User: The target is ribosomal RNA small subunit methyltransferase H: MTDQPNRETTEPTPQQEGFGPSPDKVHVPVLPQAVLEALPGGEVILLDGTVGAGGHAALLARRLTGRGRVIGLDRDPAMLELAARATHGLPVELVHASYTEAREVLAARGLTAIDGLLLDLGLSSDQLAWTHRGFSFQNDGPLDMRFDTTQGETAADLVAQLDAEQLADLFYRYGEERFSRRVARRIVEERRLAPILTTQRLATIVRRAIPGRRGPIDPATRVFQALRIAVNRELEHLEEFLGGMAELLKPGGRAAVISFHSLEDRKVKHAFRNDPRWTVITKKPIVATPEEVAANPRARSAKLRVAQR

The starting design is a 75-residue minibinder: MVYELYIVYINGKKALFVRDPETGEVLRVFPNGDVKAYRKLKDFEDAIIIEMTKRYFKKYLKKMRKIGDLEDEEE

Structure prediction before any mutation:
Amino acid sequence: MTDQPNRETTEPTPQQEGFGPSPDKVHVPVLPQAVLEALPGGEVILLDGTVGAGGHAALLARRLTGRGRVIGLDRDPAMLELAARATHGLPVELVHASYTEAREVLAARGLTAIDGLLLDLGLSSDQLAWTHRGFSFQNDGPLDMRFDTTQGETAADLVAQLDAEQLADLFYRYGEERFSRRVARRIVEERRLAPILTTQRLATIVRRAIPGRRGPIDPATRVFQALRIAVNRELEHLEEFLGGMAELLKPGGRAAVISFHSLEDRKVKHAFRNDPRWTVITKKPIVATPEEVAANPRARSAKLRVAQR
Amino acid sequence: MVYELYIVYINGKKALFVRDPETGEVLRVFPNGDVKAYRKLKDFEDAIIIEMTKRYFKKYLKKMRKIGDLEDEEE
Repeated sequence: MTDQPNRETTEPTPQQEGFGPSPDKVHVPVLPQAVLEALPGGEVILLDGTVGAGGHAALLARRLTGRGRVIGLDRDPAMLELAARATHGLPVELVHASYTEAREVLAARGLTAIDGLLLDLGLSSDQLAWTHRGFSFQNDGPLDMRFDTTQGETAADLVAQLDAEQLADLFYRYGEERFSRRVARRIVEERRLAPILTTQRLATIVRRAIPGRRGPIDPATRVFQALRIAVNRELEHLEEFLGGMAELLKPGGRAAVISFHSLEDRKVKHAFRNDPRWTVITKKPIVATPEEVAANPRARSAKLRVAQR
Repeated sequence: MVYELYIVYINGKKALFVRDPETGEVLRVFPNGDVKAYRKLKDFEDAIIIEMTKRYFKKYLKKMRKIGDLEDEEE
């Protein structure tokens, strides 16, 4: 009796978490030079609140000396495994935690304030490629979207449980979807015919509900963003963190935040402008060059804002 | 309270070890939840190291058991 739990008989090469590491994976951070210019090197302590696959952490850590460290946090344990590979031999400490727990993580290390911090709020290319996580609809997969798959409701659970008005509100508030009510009603109609459990089924329903397809963005994108934000409480966590972020830094310390949609960017801009503890370094956000966007499509919507305590 | 989780890959499967940083004790953790004291620190040279709460480690272990990625043999 040799059934292999959780393994496919063909063992596909990409897109399966829970496998041993892939030696061919490339971990490309967004706006790497701008982050390096924003944050200090040398004998400093840095927090990467969204360590992901470790791209930024590795670059930052290579400039550290003596007792300098990067403390890297992520809610997704599969990302921490990738980060461990990317930062092997570097002064990086990896912790399973939300960035909202940063104060506790620092306190456990005897640290009340640090020299710089980074949030990179987008998904990694690895998470997008993992079809079983349901972040993307380019390849079909379960409608999950959880960063931490050990707990919480999936996107499929939300789509099944919320009524049309709740879904419409979610799509409007978190996706800025102007056809939110139309999309929500179509979802409720379709789920009565058959459960909506996969990314391609949801994407098809959404595309059919939205009139016209003008513009560079697939019509389903805003709905997927909204569900991801809701499943993971992303905007609530960001707002909570921004409110206490200055207290984590020493005077003169820097915060660098990369956002990937207007809802994130608005909160970051507001936090830096309206709290007198910050001196704004980037009046205009730093964006990716066309060359970076061509090489790394994740960079298309990236905006980096930097402020100093 | 936290563990330092060490992940060592053996034949494509994960062997899990935890170290309590306050005591220094290292335990090999088996899929059924059994633990044994472990003393061969040289085995951790290429290990993945992640700090997590002891409470979360119990959830992590349950997930790893369900997907069947854990190495069951002693080394």

How does it sit on the target?

Expert: All the structures here are computed, and each change in binding reflects how a structure prediction model rates that variant's interface, with nothing measured.

The binder's fifth strand pairs, through the backbone of Glu51, with target Leu94 and His96. Glu51 also forms a salt bridge with target Arg109, while binder Ile48 and Ile50 lean on the target helix carrying Glu81. From the binder's first helix, Tyr56, Lys59 and Lys63 reach the target loop spanning Asp148 to Gln151. Binder Tyr9, Lys14 and Tyr60 make polar contacts with target Glu81.

User: What happens with binder Glu45 to Arg and Ile67 to Val?

Expert: Glu45, in a loop, only grazes target His88, and Ile67, in the first helix, has no steady contact. The design scores below the start. It cannot be placed reliably on the target, and the old contacts do not explain why.

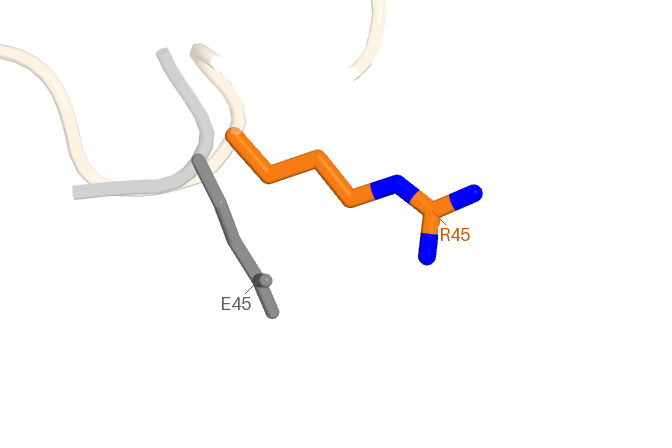
Binder Glu45 to Arg, with the old side chain gray and the new orange; target residues, blue in close-ups, are too distant to appear here. In every panel, a dashed line is a polar contact in that particular model; the text counts only contacts that most of the models share.

User: And Tyr56 to Val with Ile67 to Gln?

Expert: Tyr56 rests against target His96, Asp148 and Thr150, hydrogen bonding to the last two, while Ile67 has no partner. The pair is predicted to be very damaging, leaving no dependable pose. Valine lacks tyrosine's reach and hydroxyl, a plausible cause, though the swaps are not separated.

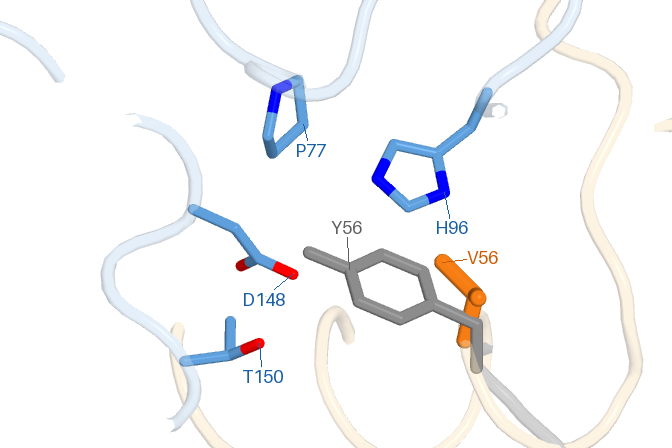
Tyr56 to Val, overlaid on the earlier pose, with target Pro77, His96, Asp148 and Thr150.

User: What about Lys14 to Asn with Tyr56 to Asn?

Expert: Lys14, on the second strand, forms a salt bridge with target Glu81, and Tyr56 spans target His96 and the Asp148 loop. This is expected to be a much weaker binder. Its placement is uncertain, and losing the charge, the ring or both could be responsible.

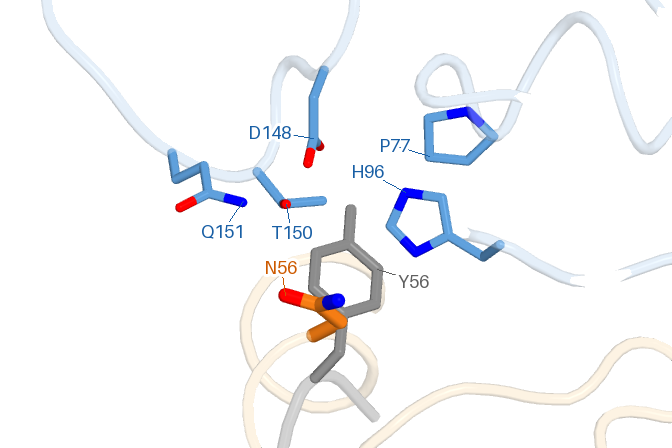
Tyr56 to Asn beside target His96, Asp148 and Thr150.

User: How about Tyr9 to His with Glu73 to Gly?

Expert: Tyr9, on the first strand, touches target Gly20 and Pro21 and hydrogen bonds to Glu81. Binder loop residue Glu73 has no lasting contact. The swaps are predicted to be tolerated, scoring about level, so the start remains the best design so far. His9 lies against target Phe19, which may offset the lost contacts, and Gly73 stays free.

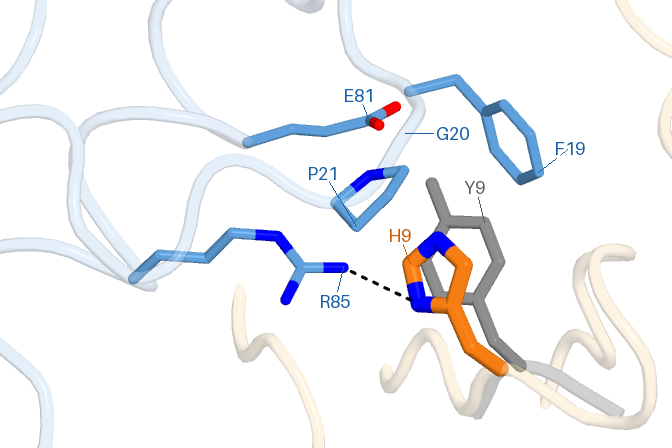
Tyr9 to His among target Phe19, Gly20, Pro21 and Glu81.

User: What do Lys63 to His and Ile67 to Tyr do?

Expert: Lys63 forms a salt bridge with target Glu17, hydrogen bonds to Thr149 and touches Thr150. Binder Ile67 is off the interface. The design scores far below the start and has no trustworthy pose. Shorter, mostly neutral histidine may fail to replace lysine, but added bulk at 67 could also matter.

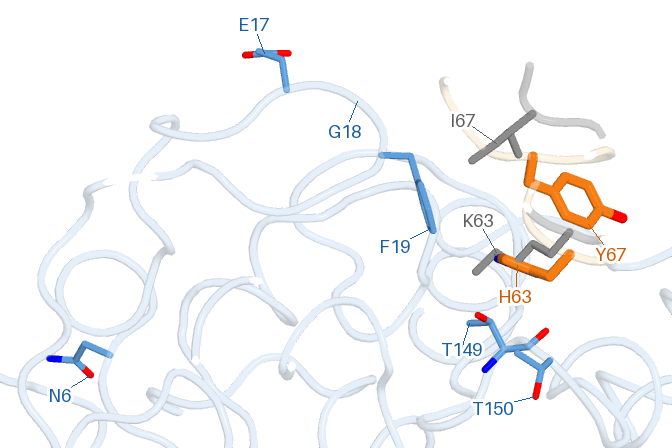
Lys63 to His and Ile67 to Tyr near target Glu17, Thr149 and Thr150.

User: And Ile48 to Val with Glu51 to Val?

Expert: Ile48, in a loop, touches target Glu81 and Ala84. Glu51 makes the strand pairing and meets target Val95 and Arg109. The combination is predicted to be severely damaging, with no clear binding arrangement. Valine can still make backbone hydrogen bonds, so the lost salt bridge or reduced packing seems a likelier cause.

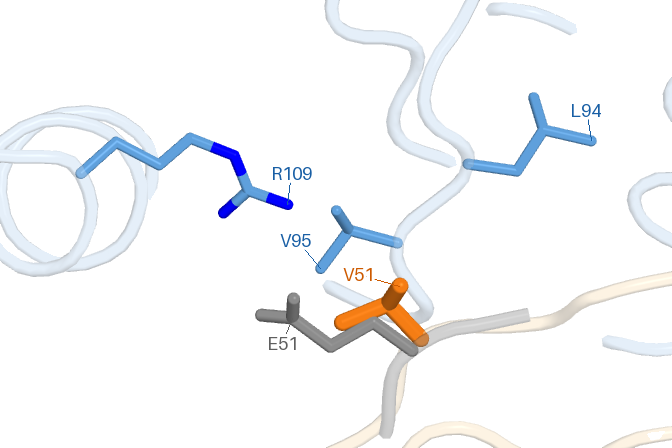
Glu51 to Val, overlaid on the earlier pose, with target Leu94, Val95 and Arg109.

User: What about Val8 to Arg with Ala37 to Pro?

Expert: These sit on the binder's first and fourth strands, neither in steady contact with the target. The pair is predicted to be advantageous, and both swaps carry forward in the best design so far. The new residues make no steady contact either, so contacts leave the gain unexplained.

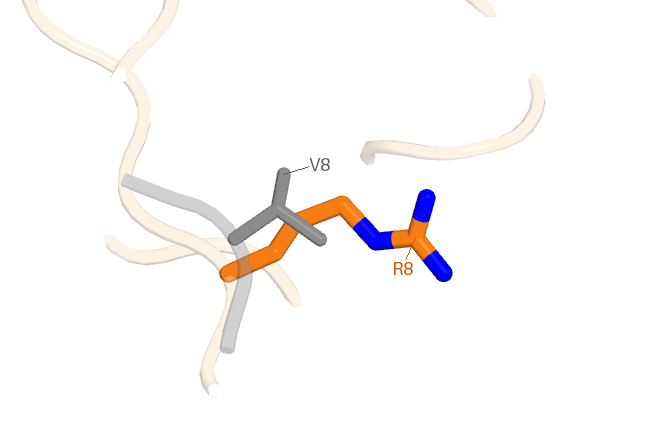
Val8 to Arg, with no target residue near enough to draw.

User: On that background, what does Tyr56 to Lys do?

Expert: It removes the ring lying against target His96 and the hydroxyl bonding to Asp148 and Thr150. The design scores far below the best design so far and lacks a reliable pose. A positive charge near target Asp148 is apparently no substitute.

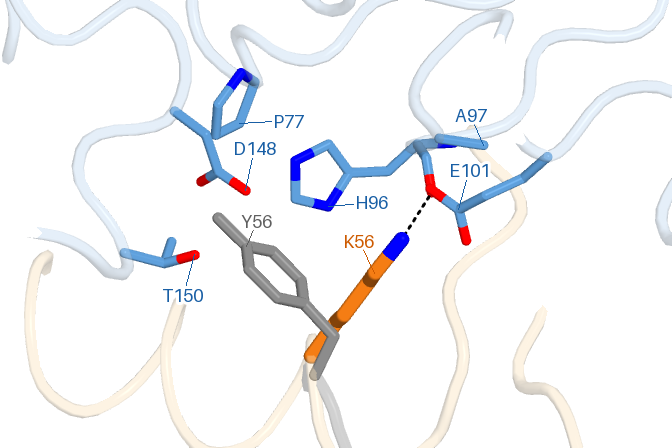
Tyr56 to Lys with target His96, Glu101, Asp148 and Thr150.

User: And Tyr56 to Leu?

Expert: The same tyrosine contacts with target His96, Asp148 and Thr150 are at stake. This is expected to be a far weaker binder. No convincing pose emerges, suggesting that hydrophobic bulk cannot replace a flat ring with a polar tip.

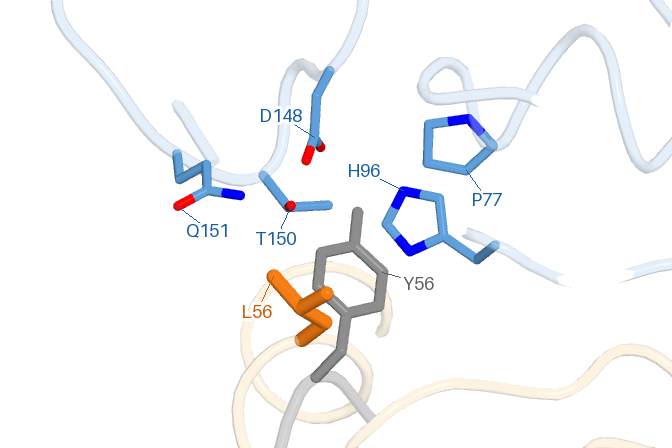
Tyr56 to Leu near target Pro77, His96, Asp148 and Thr150.

User: What happens with Ile48 to Pro?

Expert: At this stage Ile48 touches target Glu81, Ala84 and Arg85. The swap scores above the best design so far and is kept. The binder shifts, setting Pro48 against target Ala84 and His88. Binder Ile50 gains target Ala84 and Leu94, and binder Tyr56 gains target Pro77, although binder Tyr9 loses its hydrogen bond to target Glu81. Proline restricts the backbone and may hold the loop in a shape that seats its neighbors better.

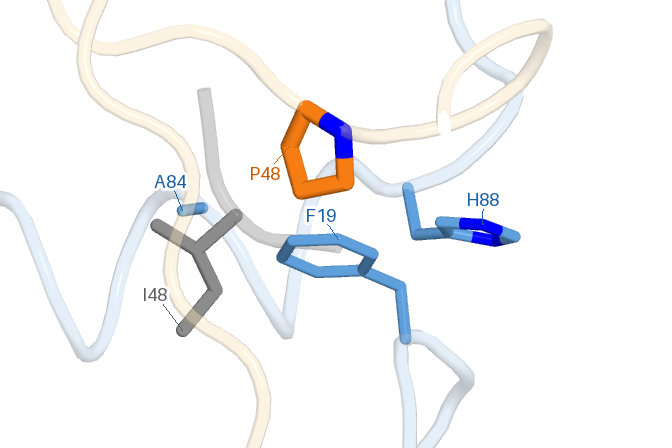
Ile48 to Pro, with the old binder overlaid on the new pose, beside target Phe19, Ala84 and His88.

User: With Pro48 in place, how does Tyr56 to Lys fare?

Expert: Tyr56 now touches target Pro77 as well as His96, Asp148 and Thr150. The swap is predicted to be very damaging. In a shifted pose, Lys56 touches target His96 and forms a salt bridge with Glu101, while binder Lys59 loses its hydrogen bond to target Gln151. The new charge pair seems a poor trade for the hold on that loop.

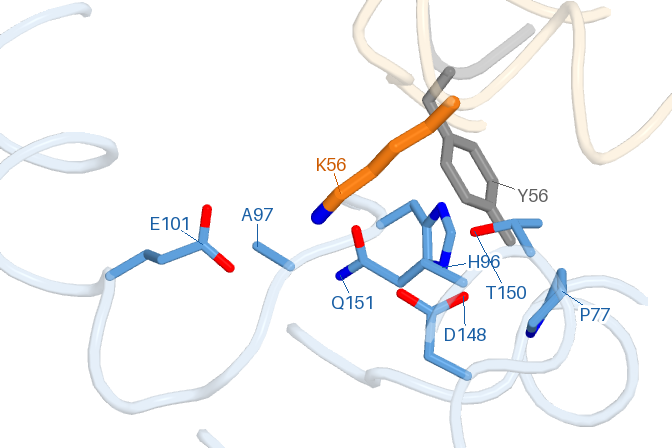
Tyr56 to Lys among target His96, Glu101, Asp148, Thr150 and Gln151.

User: What about Tyr60 to His?

Expert: Tyr60, a helical turn beyond Tyr56, rests on target Pro77 and hydrogen bonds to Glu81. The variant is expected to be a much weaker binder, and its position is unresolved. Histidine is probably too short to make both contacts.

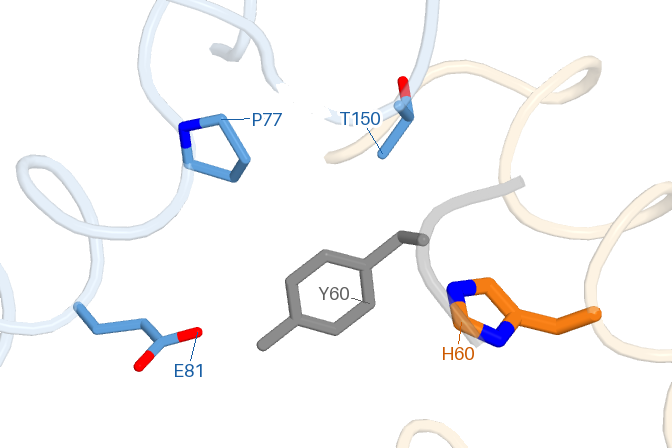
Tyr60 to His, overlaid on the earlier pose, with target Pro77, Glu81 and Thr150.

User: And Tyr56 to Glu?

Expert: The tyrosine links target Pro77 and His96 with Asp148 and Thr150. This design scores far below the best design so far, without a dependable pose. Glutamate gives up the ring and may also be repelled by target Asp148.

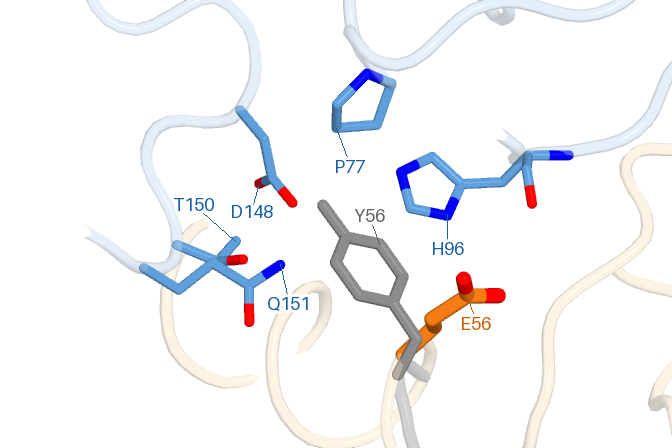
Tyr56 to Glu, overlaid on the earlier pose, near target His96, Asp148 and Thr150.

User: What do Asp46 to Asn and Lys63 to Tyr do?

Expert: Loop residue Asp46 has a backbone hydrogen bond to target His88, and Lys63 by now touches only target Thr150. The result is expected to be a stronger binder and becomes the best design so far. Asn46 keeps the backbone bond, while Tyr63 lies against target Thr149 and Thr150 and hydrogen bonds to Thr149. Binder Ile50, Tyr56 and Lys59 lose touch with target Leu94, Pro77 and Thr150, respectively. The ring's fuller contact with the loop may outweigh those losses, but Asn46 could contribute too.

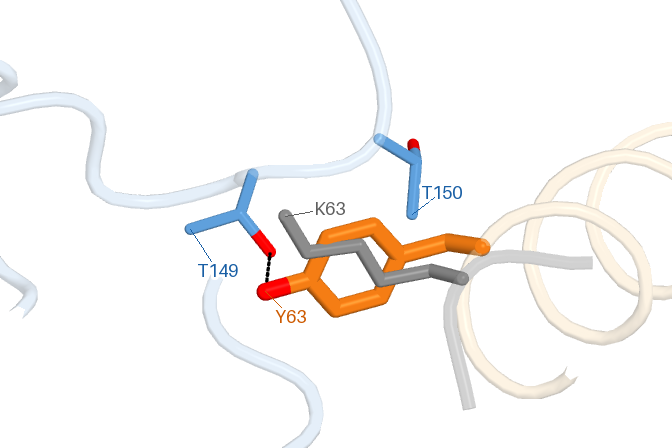
Lys63 to Tyr beside target Thr149 and Thr150.

User: How about Val2 to Tyr with Lys59 to Arg?

Expert: Val2, on the first strand, has no steady partner, and Lys59 hydrogen bonds to target Gln151. The pair is predicted to be damaging. Tyr2 reaches target Val95, and Arg59 touches target Gln151 without the hydrogen bond. Binder Tyr56 gains a hydrogen bond to target His96, but binder Glu51 comes close to target Glu93, a possible source of repulsion.

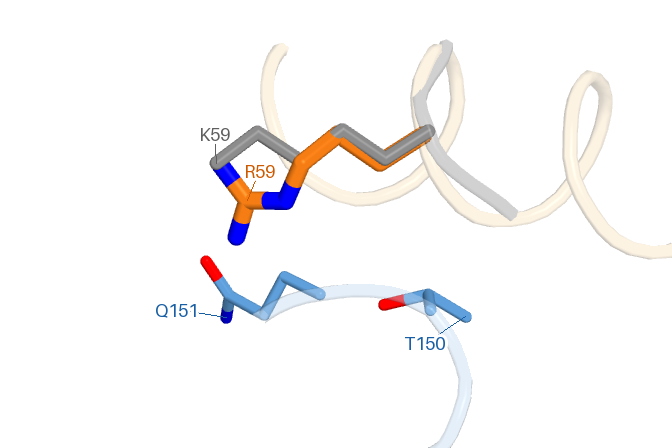
Lys59 to Arg, from the paired swaps, with target Thr150 and Gln151.

User: And Lys59 to Arg alone?

Expert: Again the lysine's contact is its hydrogen bond to target Gln151. The swap is predicted to be tolerated, with essentially no change, and is not kept. Arg59 touches and hydrogen bonds to both target Thr150 and Gln151, so extra contacts need not bring a gain. This points to Tyr2, alone or together with arginine, as the previous design's problem.

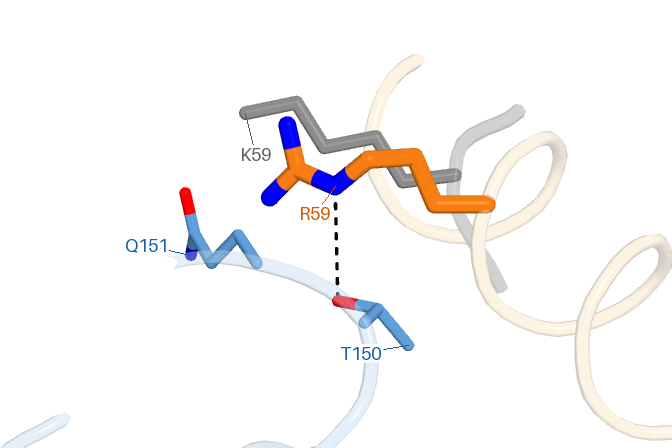
Lys59 to Arg alone, with target Thr150 and Gln151.

User: What about Arg8 to Val with Tyr56 to Asn?

Expert: Arg8 has no steady contact, while Tyr56 holds target His96, Asp148 and Thr150. The design scores below the best design so far. The pose moves, and Asn56 retains only target His96. Binder Ile50 trades target Glu81 for Leu94, and binder Tyr63 loses its packing against target Thr150. Asparagine probably cannot reach the loop, though the reversion at 8 may share the blame.

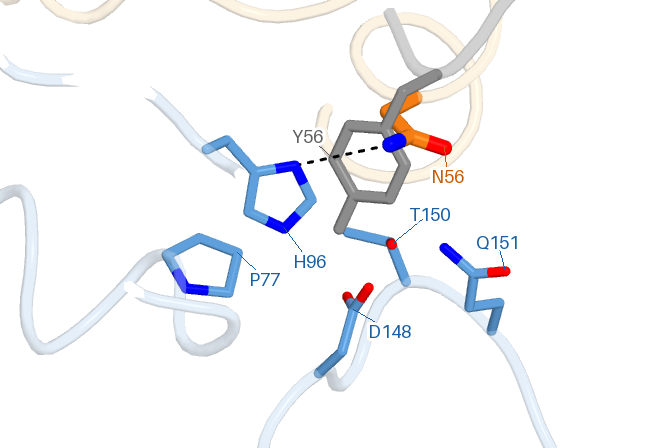
Tyr56 to Asn with target Pro77, His96, Asp148 and Thr150.

User: Which design is best overall?

Expert: It combines Val8 to Arg, Ala37 to Pro, Asp46 to Asn, Ile48 to Pro and Lys63 to Tyr. It scores far above the start, with a confidently predicted interface.

Its sequence is: MVYELYIRYINGKKALFVRDPETGEVLRVFPNGDVKPYRKLKDFENAPIIEMTKRYFKKYLKYMRKIGDLEDEEE

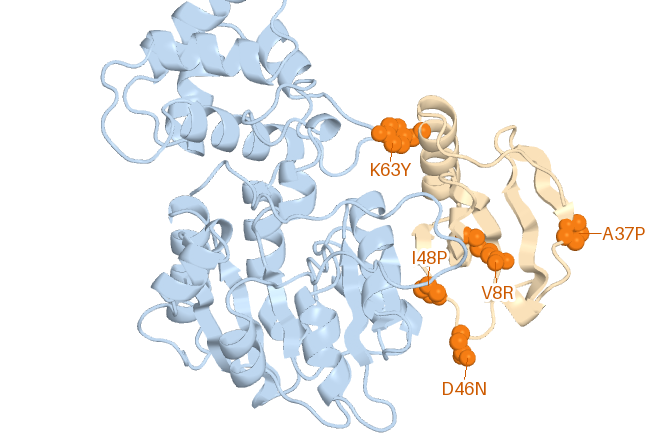
The final complex, with the target pale blue, the binder pale orange and side chains that differ from the start as orange spheres.

User: What does this target want from a binder?

Expert: The predictions favor a strand paired with target Leu94 and His96, with binder Glu51 facing target Arg109 and hydrophobic Ile50 and Met52 flanking it on the binder. Just before that strand, they prefer proline to isoleucine at 48, against target Ala84 and His88. Target Glu81 is met by binder Ile7, positively charged Lys14 and the hydroxyl of Tyr60.

Along the binder's helix they favor tyrosines, which both pack and hydrogen bond, at 56, at 60 and, less certainly, at 63. Position 59 accepts lysine or arginine. Arg8 and Pro37 help as a pair without steady target contact.

They argue against shortening Tyr60 to histidine, putting valines at both 48 and 51, and probably adding tyrosine at 2. Most consistently they disfavor replacing Tyr56: every design with valine, leucine, asparagine, lysine or glutamate there is expected to be a weaker binder.